# Shaping a nanobody against a bacterial monooxygenase

The target is an antibiotic biosynthesis monooxygenase from Gammaproteobacteria, possibly one domain of a larger protein. The site combines helices, strands and a loop, and mixes nonpolar side chains with charged ones.

Target sequence: MAIGMIARIKIQEGKNDEFEAVFKKLEAAVAENEDGCNFYSCHRTEDPNVYVVLEQYKDGDAMAAHGKSDHFRTFGREMGAFMDGRPDLEQLTSIS

Starting nanobody: QVQLQESGGGLVQAGGSLRLSCAASGNIRFIFEFGWYRQAPGKERELVAGIDAYGGTDYADSVKGRFTISRDNAKNTVYLQMNSLKPEDTAVYYCAVSTSVSGFKEEEYEYWGQGTQVTVSS

Folding the sequences together gives this model.
Amino acid sequence: MAIGMIARIKIQEGKNDEFEAVFKKLEAAVAENEDGCNFYSCHRTEDPNVYVVLEQYKDGDAMAAHGKSDHFRTFGREMGAFMDGRPDLEQLTSIS
Amino acid sequence: QVQLQESGGGLVQAGGSLRLSCAASGNIRFIFEFGWYRQAPGKERELVAGIDAYGGTDYADSVKGRFTISRDNAKNTVYLQMNSLKPEDTAVYYCAVSTSVSGFKEEEYEYWGQGTQVTVSS
Repeated sequence: MAIGMIARIKIQEGKNDEFEAVFKKLEAAVAENEDGCNFYSCHRTEDPNVYVVLEQYKDGDAMAAHGKSDHFRTFGREMGAFMDGRPDLEQLTSIS
Repeated sequence: QVQLQESGGGLVQAGGSLRLSCAASGNIRFIFEFGWYRQAPGKERELVAGIDAYGGTDYADSVKGRFTISRDNAKNTVYLQMNSLKPEDTAVYYCAVSTSVSGFKEEEYEYWGQGTQVTVSS
């Protein structure tokens, strides 16, 4: 069964452009390198300092591969400089 | 303040097994990475195993296939199952946590335990 993940990310005030630029690189790297990731997309919310990332992995092994990937660790560290606290992560199970 | 308490260390004969535990308590809502490090006398501290919030793991080459890291997020606890122990595994083992993505880099870990001694006799 596919595994969904919602990541809710608060950023430091005024860091939107920097955060989005790094996240676009991460999205591209996920699309290029993670065959087990069905989608990985960051969205703005009504709060300009809060973003939501919608993610889906084909299984637990694919999700673990995402967390240990060089691109996630590299860009995750870069975007950490613009974040305000740790992300709120929620794991979901697909009904299919 | 965050406090880390290691347990499960001790004396064991070569070929034996131990299971280390580390419980995090205090003012932490989320722990992104747990790491186990070790330091033998006269040696630099080295990463043994790490586990992140996505379930991704890294192991030192010297322990691959023998050690398994796992975490229990409900208890904010990390475990290290150590099998086929060798005298070379003798060290003080430390747990550490990061609330951010670091890729298990020692300099990025914010909180450290006091360590637990593991001694493997021949």

Every structure and binding effect here is computed rather than measured. Numbering runs sequentially along each chain, not by an antibody scheme. Each candidate is built on and compared with the current lead, initially the starting nanobody.

## R29L

Which is predicted to bind more strongly, the R29L candidate or the starting nanobody? The candidate, which becomes the current lead.

In the binder's CDR1 loop, Arg29 only grazes the target's Arg86, whereas leucine packs against it. Binder Phe30 also gains contact with target Leu89, and binder Thr99 hydrogen-bonds to Arg86. Removing a positive charge probably lets the loop settle beside that arginine.

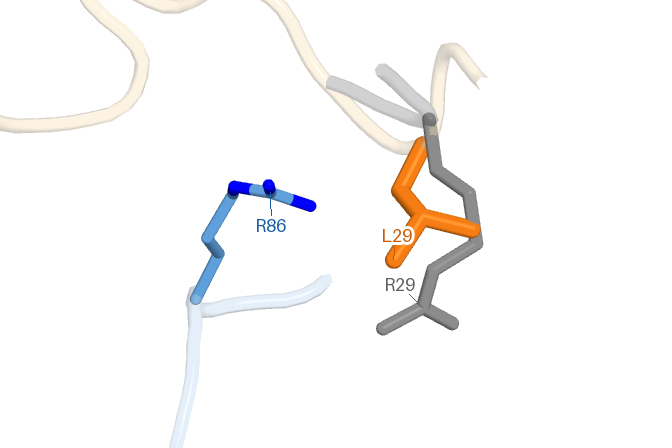
R29L beside target Arg86, with the old side chain gray, the new one orange and target residues blue. In every panel, a dashed line is a polar contact in that particular model; the description keeps to bonds found in a majority of the models.

## Y54D

What is the predicted verdict on Y54D? Highly detrimental, so the current lead stays.

Binder Tyr54, in CDR2, nestles among the target's Met5, Glu55, Tyr57, Met63, His66, Gly67 and Phe72, and hydrogen-bonds to Glu55. With aspartate, no reliable binding arrangement emerges. It is probably too short to fill this pocket, and would bring negative charge toward Glu55.

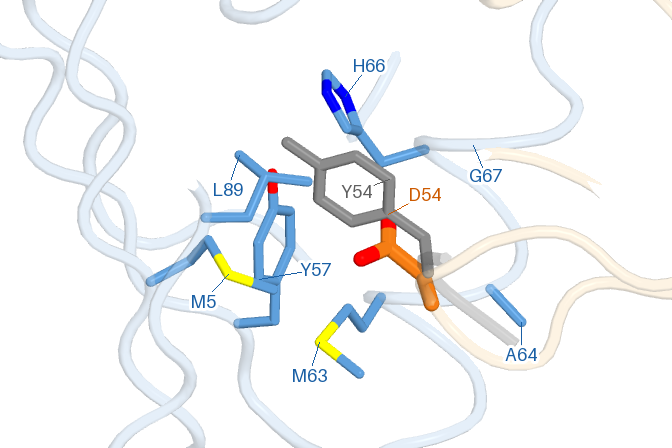
Y54D laid onto the earlier pose, among target residues including Met5, Tyr57, Met63 and His66.

## T99D

Is predicted binding up, down or flat after T99D? Flat, and the change is not kept.

Binder Thr99, in CDR3, packs against and hydrogen-bonds to target Arg86. Aspartate could pair with that positive charge, but here it makes only glancing contact. Opposite charges do not guarantee a salt bridge.

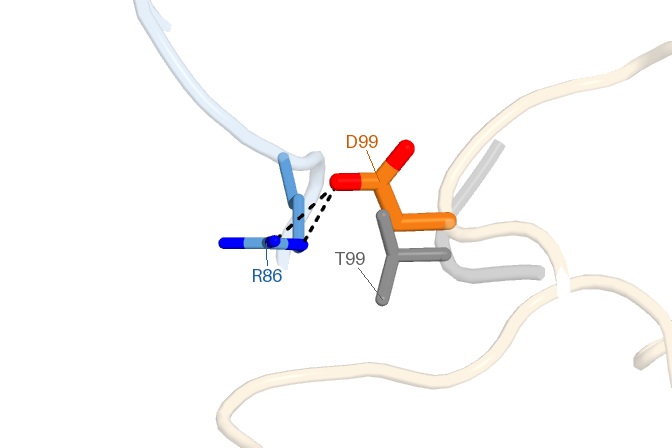
T99D near target Arg86.

## V101T

Does V101T raise predicted binding? No, it lowers it, and valine stays.

Binder Val101, in CDR3, rests on the target's helical Phe72 and Arg73. The threonine candidate has no dependable pose. Threonine resembles valine in shape but trades a methyl for a hydroxyl, perhaps leaving too little surface suited to Phe72.

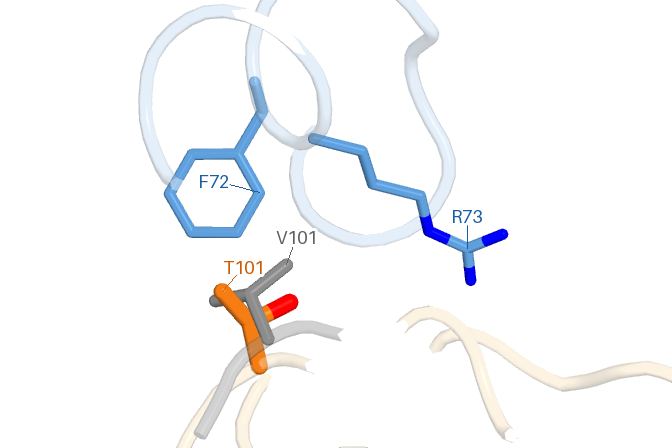
V101T with target Phe72 and Arg73.

## I31P and V101I

Which should bind more strongly, the candidate with I31P and V101I or the current lead? The current lead, by prediction, so neither change is kept.

Binder position 31, in CDR1, makes no lasting target contact as either residue. Ile101 retains target Phe72 and Arg73 and adds Gly76, but the salt bridge from binder Glu108 to target Arg77 disappears. That loss may matter, though this comparison cannot separate the two changes.

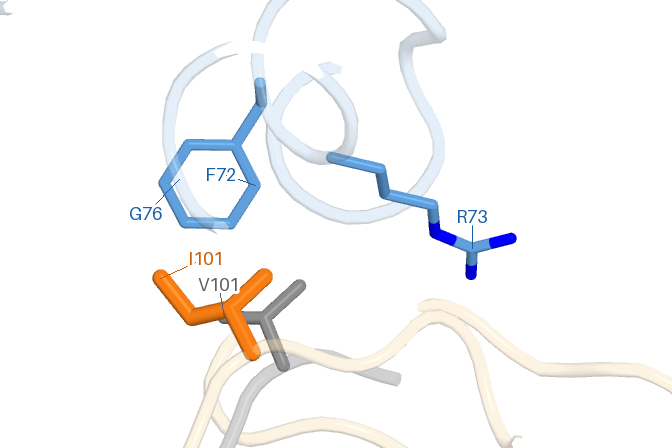
V101I with target Phe72, Arg73 and Gly76.

## F30P and G55L

How are F30P and G55L expected to affect binding together? Beneficially, and both enter the current lead.

In CDR1, binder Phe30 lies against target Arg86 and Leu89, while proline lies against Pro87 instead. In CDR2, binder Gly55 only brushes target Ala64, while leucine packs on Met63. A stiffer loop or the new hydrophobic contact could explain the gain, but neither is tested alone.

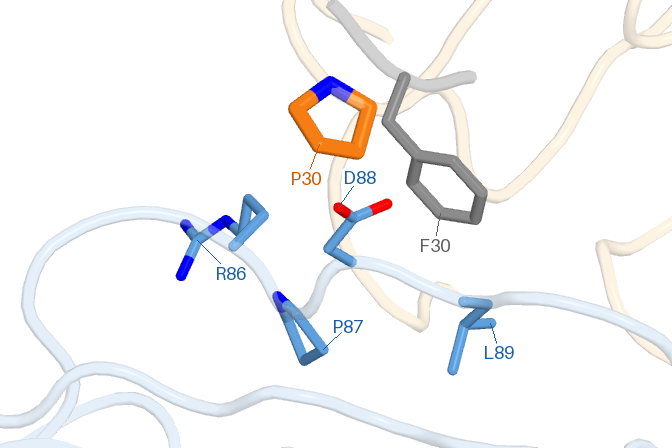
F30P beside target Arg86, Pro87, Asp88 and Leu89.

## I31P and T99D

Does modelled binding go up, down or stay flat with I31P and T99D? Up, and both are carried forward.

Binder Asp99 keeps threonine's packing on target Arg86 and adds a salt bridge. Pro31 lightly touches Arg86, where isoleucine had no steady contact. Binder Leu29 gains packing on target Arg86 and Asp88, plus a backbone hydrogen bond to Arg86, while binder Pro30 leaves target Pro87.

T99D looked neutral earlier, so prolines in CDR1 may help set up the charge pair. Neither change can take sole credit.

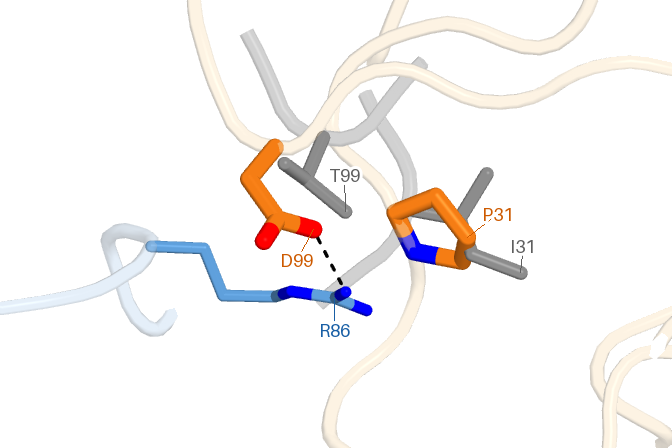
T99D and I31P with target Arg86.

## S100N

Is S100N predicted to raise binding? No, binding is flat, and serine remains.

Binder Ser100, in CDR3, has no consistent target contact, and asparagine merely skims target Gly80. Exchanging small polar residues at the interface's edge apparently matters little.

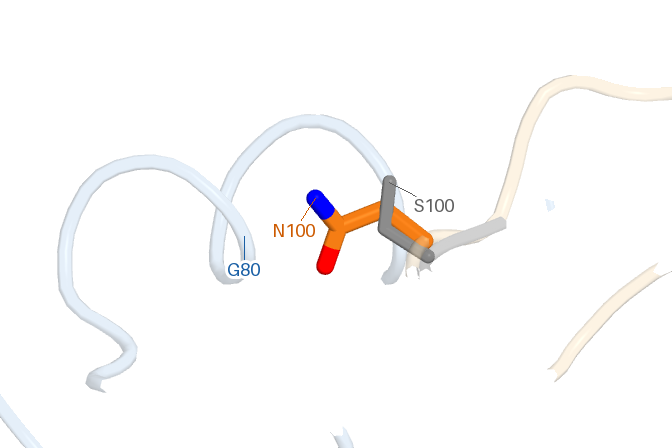
S100N near target Gly80.

## V101H

Which ranks higher for predicted binding, V101H or the current lead? Neither; they look equivalent, so the current lead stands.

Like valine, binder His101 contacts target Phe72, Arg73 and Gly76, and it adds a backbone hydrogen bond to Arg77. Elsewhere, the binder loses Leu29's backbone bond to Arg86, Phe32's contact with Leu89 and Glu108's salt bridge to Arg77. Gains and losses may cancel, with the flat ring supplying enough packing surface despite its polarity.

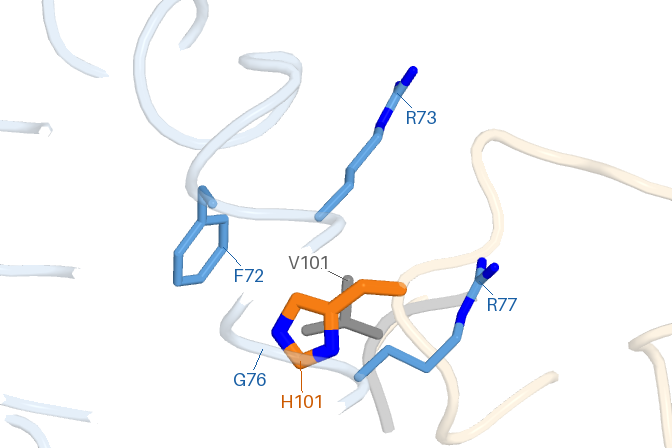
V101H with target Phe72, Arg73, Gly76 and Arg77.

## A53F

What is the computed verdict on A53F? Detrimental, and it is dropped.

Binder Ala53, in CDR2, scarcely reaches the target's strand residues Met5 and Leu89. Phenylalanine packs on both, but binder Thr57 loses its backbone hydrogen bond to target Lys68. The ring may nudge CDR2 out of place, costing more than its contacts return.

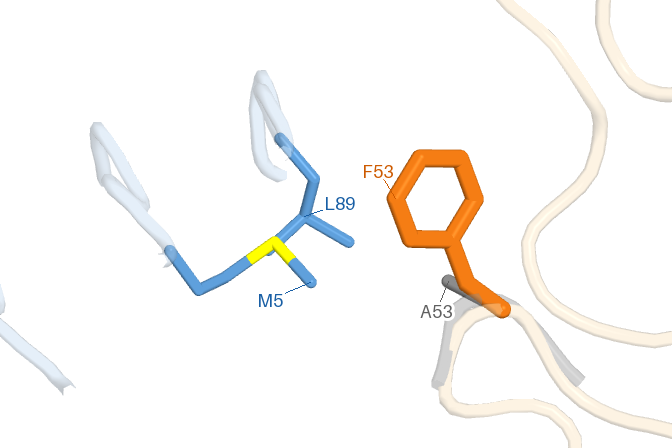
A53F with target Met5 and Leu89.

## Y54K

Where does Y54K send predicted binding: up, down or nowhere? Sharply down, so tyrosine stays.

Lysine at binder position 54 might in principle pair with target Glu55, but the candidate finds no convincing pose. A flexible, charged chain seems a poor substitute for a ring that both fills the pocket and hydrogen-bonds within it.

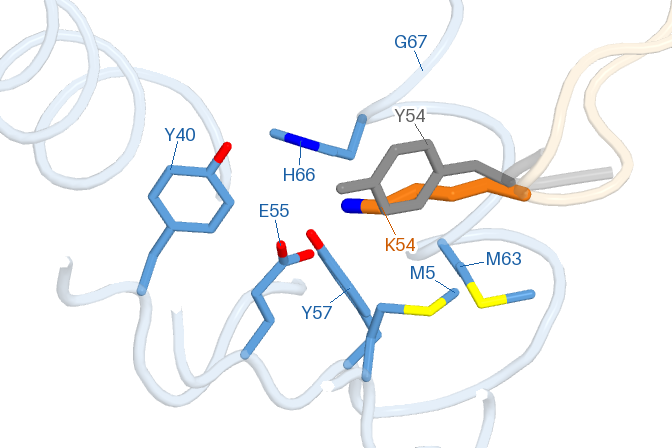
Y54K laid onto the earlier pose, among target residues including Met5, Tyr40, Glu55 and Tyr57.

## D52K and Y54R

Do D52K and Y54R raise expected binding? No, they lower it greatly, and both are discarded.

Binder Asp52, in CDR2, lightly contacts target Gly67 and Lys68, so lysine there could meet repulsion. Arginine removes the pocket-filling tyrosine ring. No trustworthy pose results. Losing Tyr54 could suffice, given its other replacements, so the effect of D52K remains unknown.

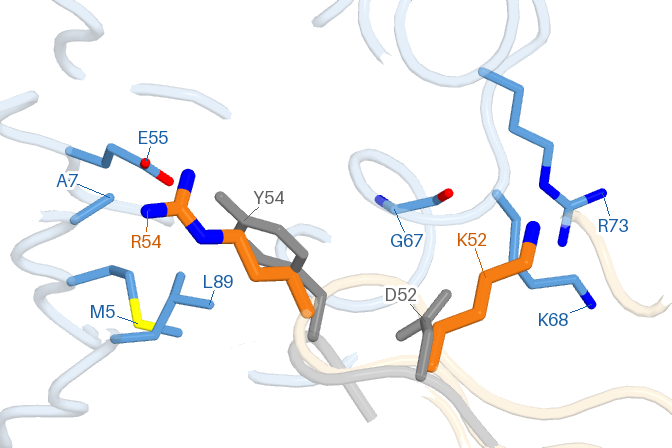
Y54R and D52K laid onto the earlier pose, near target residues including Met5, Glu55, Gly67 and Lys68.

## S102A

Between S102A and the current lead, which is modelled as the stronger binder? The candidate, which takes over.

Binder residue 102, in CDR3, hydrogen-bonds to target Arg77 through its backbone either way, so the serine hydroxyl seems dispensable. Farther off, binder Pro31 now packs on target Arg86, and binder Phe32 on target Pro87. The local contacts do not explain the gain, which may reflect subtly different seating.

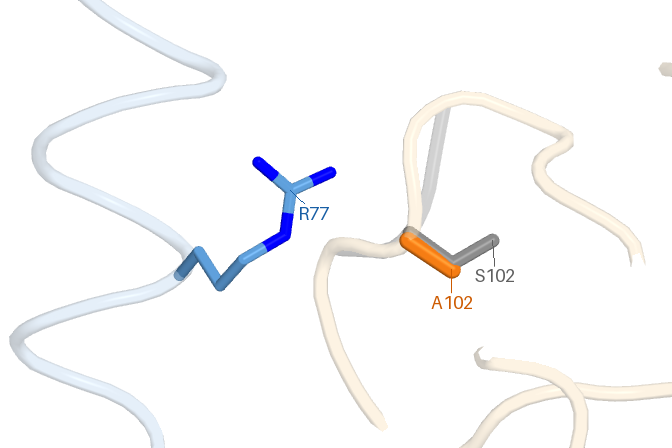
S102A beside target Arg77.

## G56F

What verdict does the prediction give G56F? Strongly detrimental, so glycine is retained.

Binder Gly56, in CDR2, sits just within reach of the target's helical Ala64 and Lys68. With phenylalanine, the complex cannot be modelled with confidence. There may be no room for a ring, or the loop may need glycine's backbone freedom.

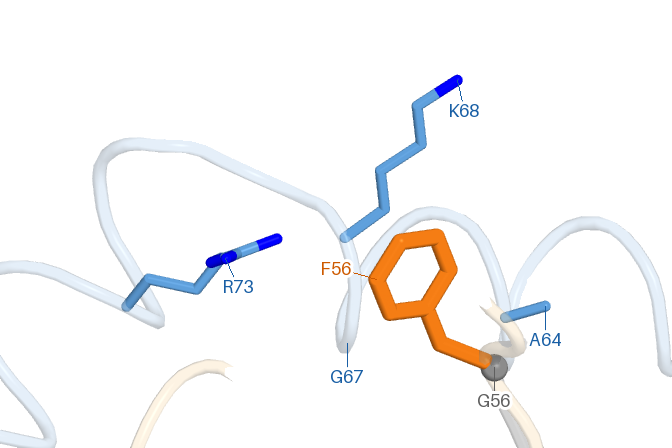
G56F laid near target Ala64, Gly67, Lys68 and Arg73.

## E108Y

Is computed binding up, down or flat after E108Y? Up, and the change joins the current lead.

Binder Glu108, in CDR3, by now makes only faint contact with target Arg77. Tyrosine packs against it, although binder Ala102 loses its backbone bond to that arginine. Aromatic rings suit arginine's flat, charged end, which plausibly makes tyrosine a better partner than a loosely engaged glutamate.

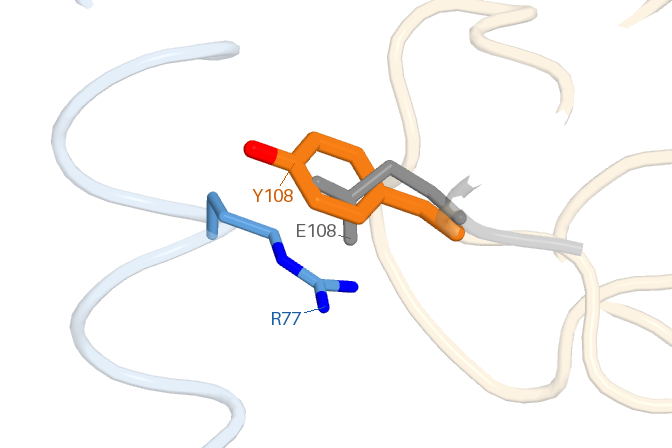
E108Y beside target Arg77.

## S100N and V101I

Are S100N and V101I predicted to raise binding? No, they lower it, and neither is kept.

Binder Asn100 loses serine's slight touch on target Arg77. Ile101 still contacts target Phe72, Arg73 and Gly76, but lacks valine's backbone bond to Arg77. Binder Pro30 gains a backbone bond to target Arg86, while binder Pro31, Phe32 and Tyr54 lose packing on target Arg86, Pro87 and Leu89, respectively. The pairing leaves the cause uncertain.

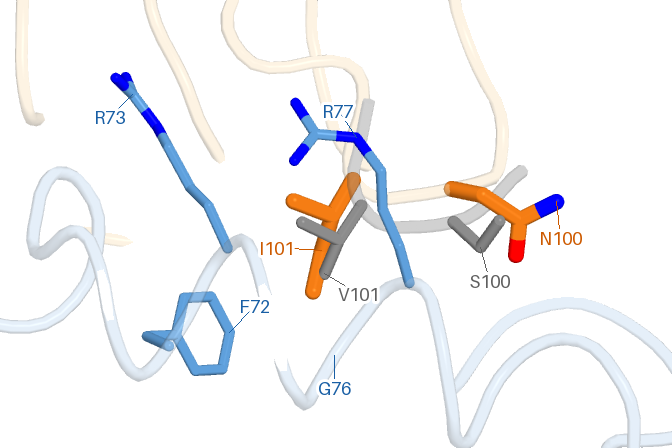
V101I and S100N with target Phe72, Arg73, Gly76 and Arg77.

## V101I

Which is expected to bind more strongly, V101I alone or the current lead? The current lead, which keeps its valine.

Binder Ile101 preserves valine's contacts and adds packing on target Arg77, and binder Phe32 gains target Leu89. Yet Pro31, Phe32 and Tyr54 lose the same contacts as in the preceding candidate. Isoleucine's extra carbon may shift the whole nanobody, and could account for both paired results involving V101I.

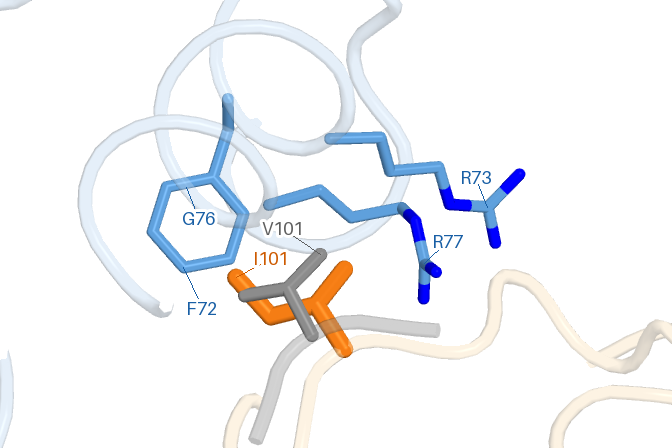
V101I with target Phe72, Arg73, Gly76 and Arg77.

## The resulting design

The best design overall carries R29L, F30P, I31P, G55L, T99D, S102A and E108Y. It is predicted to bind far better than the starting nanobody, with a confidently modelled interface.

Its sequence: QVQLQESGGGLVQAGGSLRLSCAASGNILPPFEFGWYRQAPGKERELVAGIDAYLGTDYADSVKGRFTISRDNAKNTVYLQMNSLKPEDTAVYYCAVSDSVAGFKEEYYEYWGQGTQVTVSS

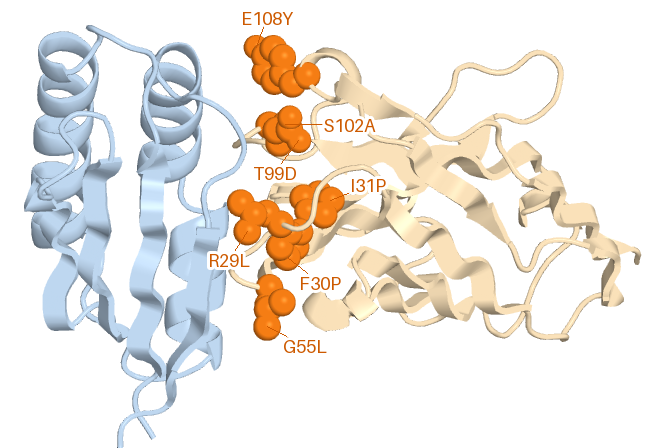
The whole complex, with the target pale blue, the binder pale orange and side chains that differ from the start as orange spheres.

## What this target wants

The predictions favor tyrosine at binder position 54, filling the pocket around target Met5, Tyr57, Met63 and Phe72 and hydrogen-bonding to Glu55. Beside it, binder Leu55 offers a nonpolar partner to Met63.

Around target Arg86, they favor uncharged leucine at binder position 29 and aspartate at 99, accompanied by prolines at 30 and 31. Those prolines, Asp99 and Leu55 are supported only in combination. Along the target's Phe72 to Arg77 stretch, they favor compact valine at binder position 101 (histidine is tolerated), small alanine at 102 and aromatic tyrosine at 108.

They disfavor charged replacements for binder Tyr54, bulky rings at 53 or 56, and threonine or isoleucine at 101. Extra local contact appears worthwhile only when the rest of the interface stays well seated.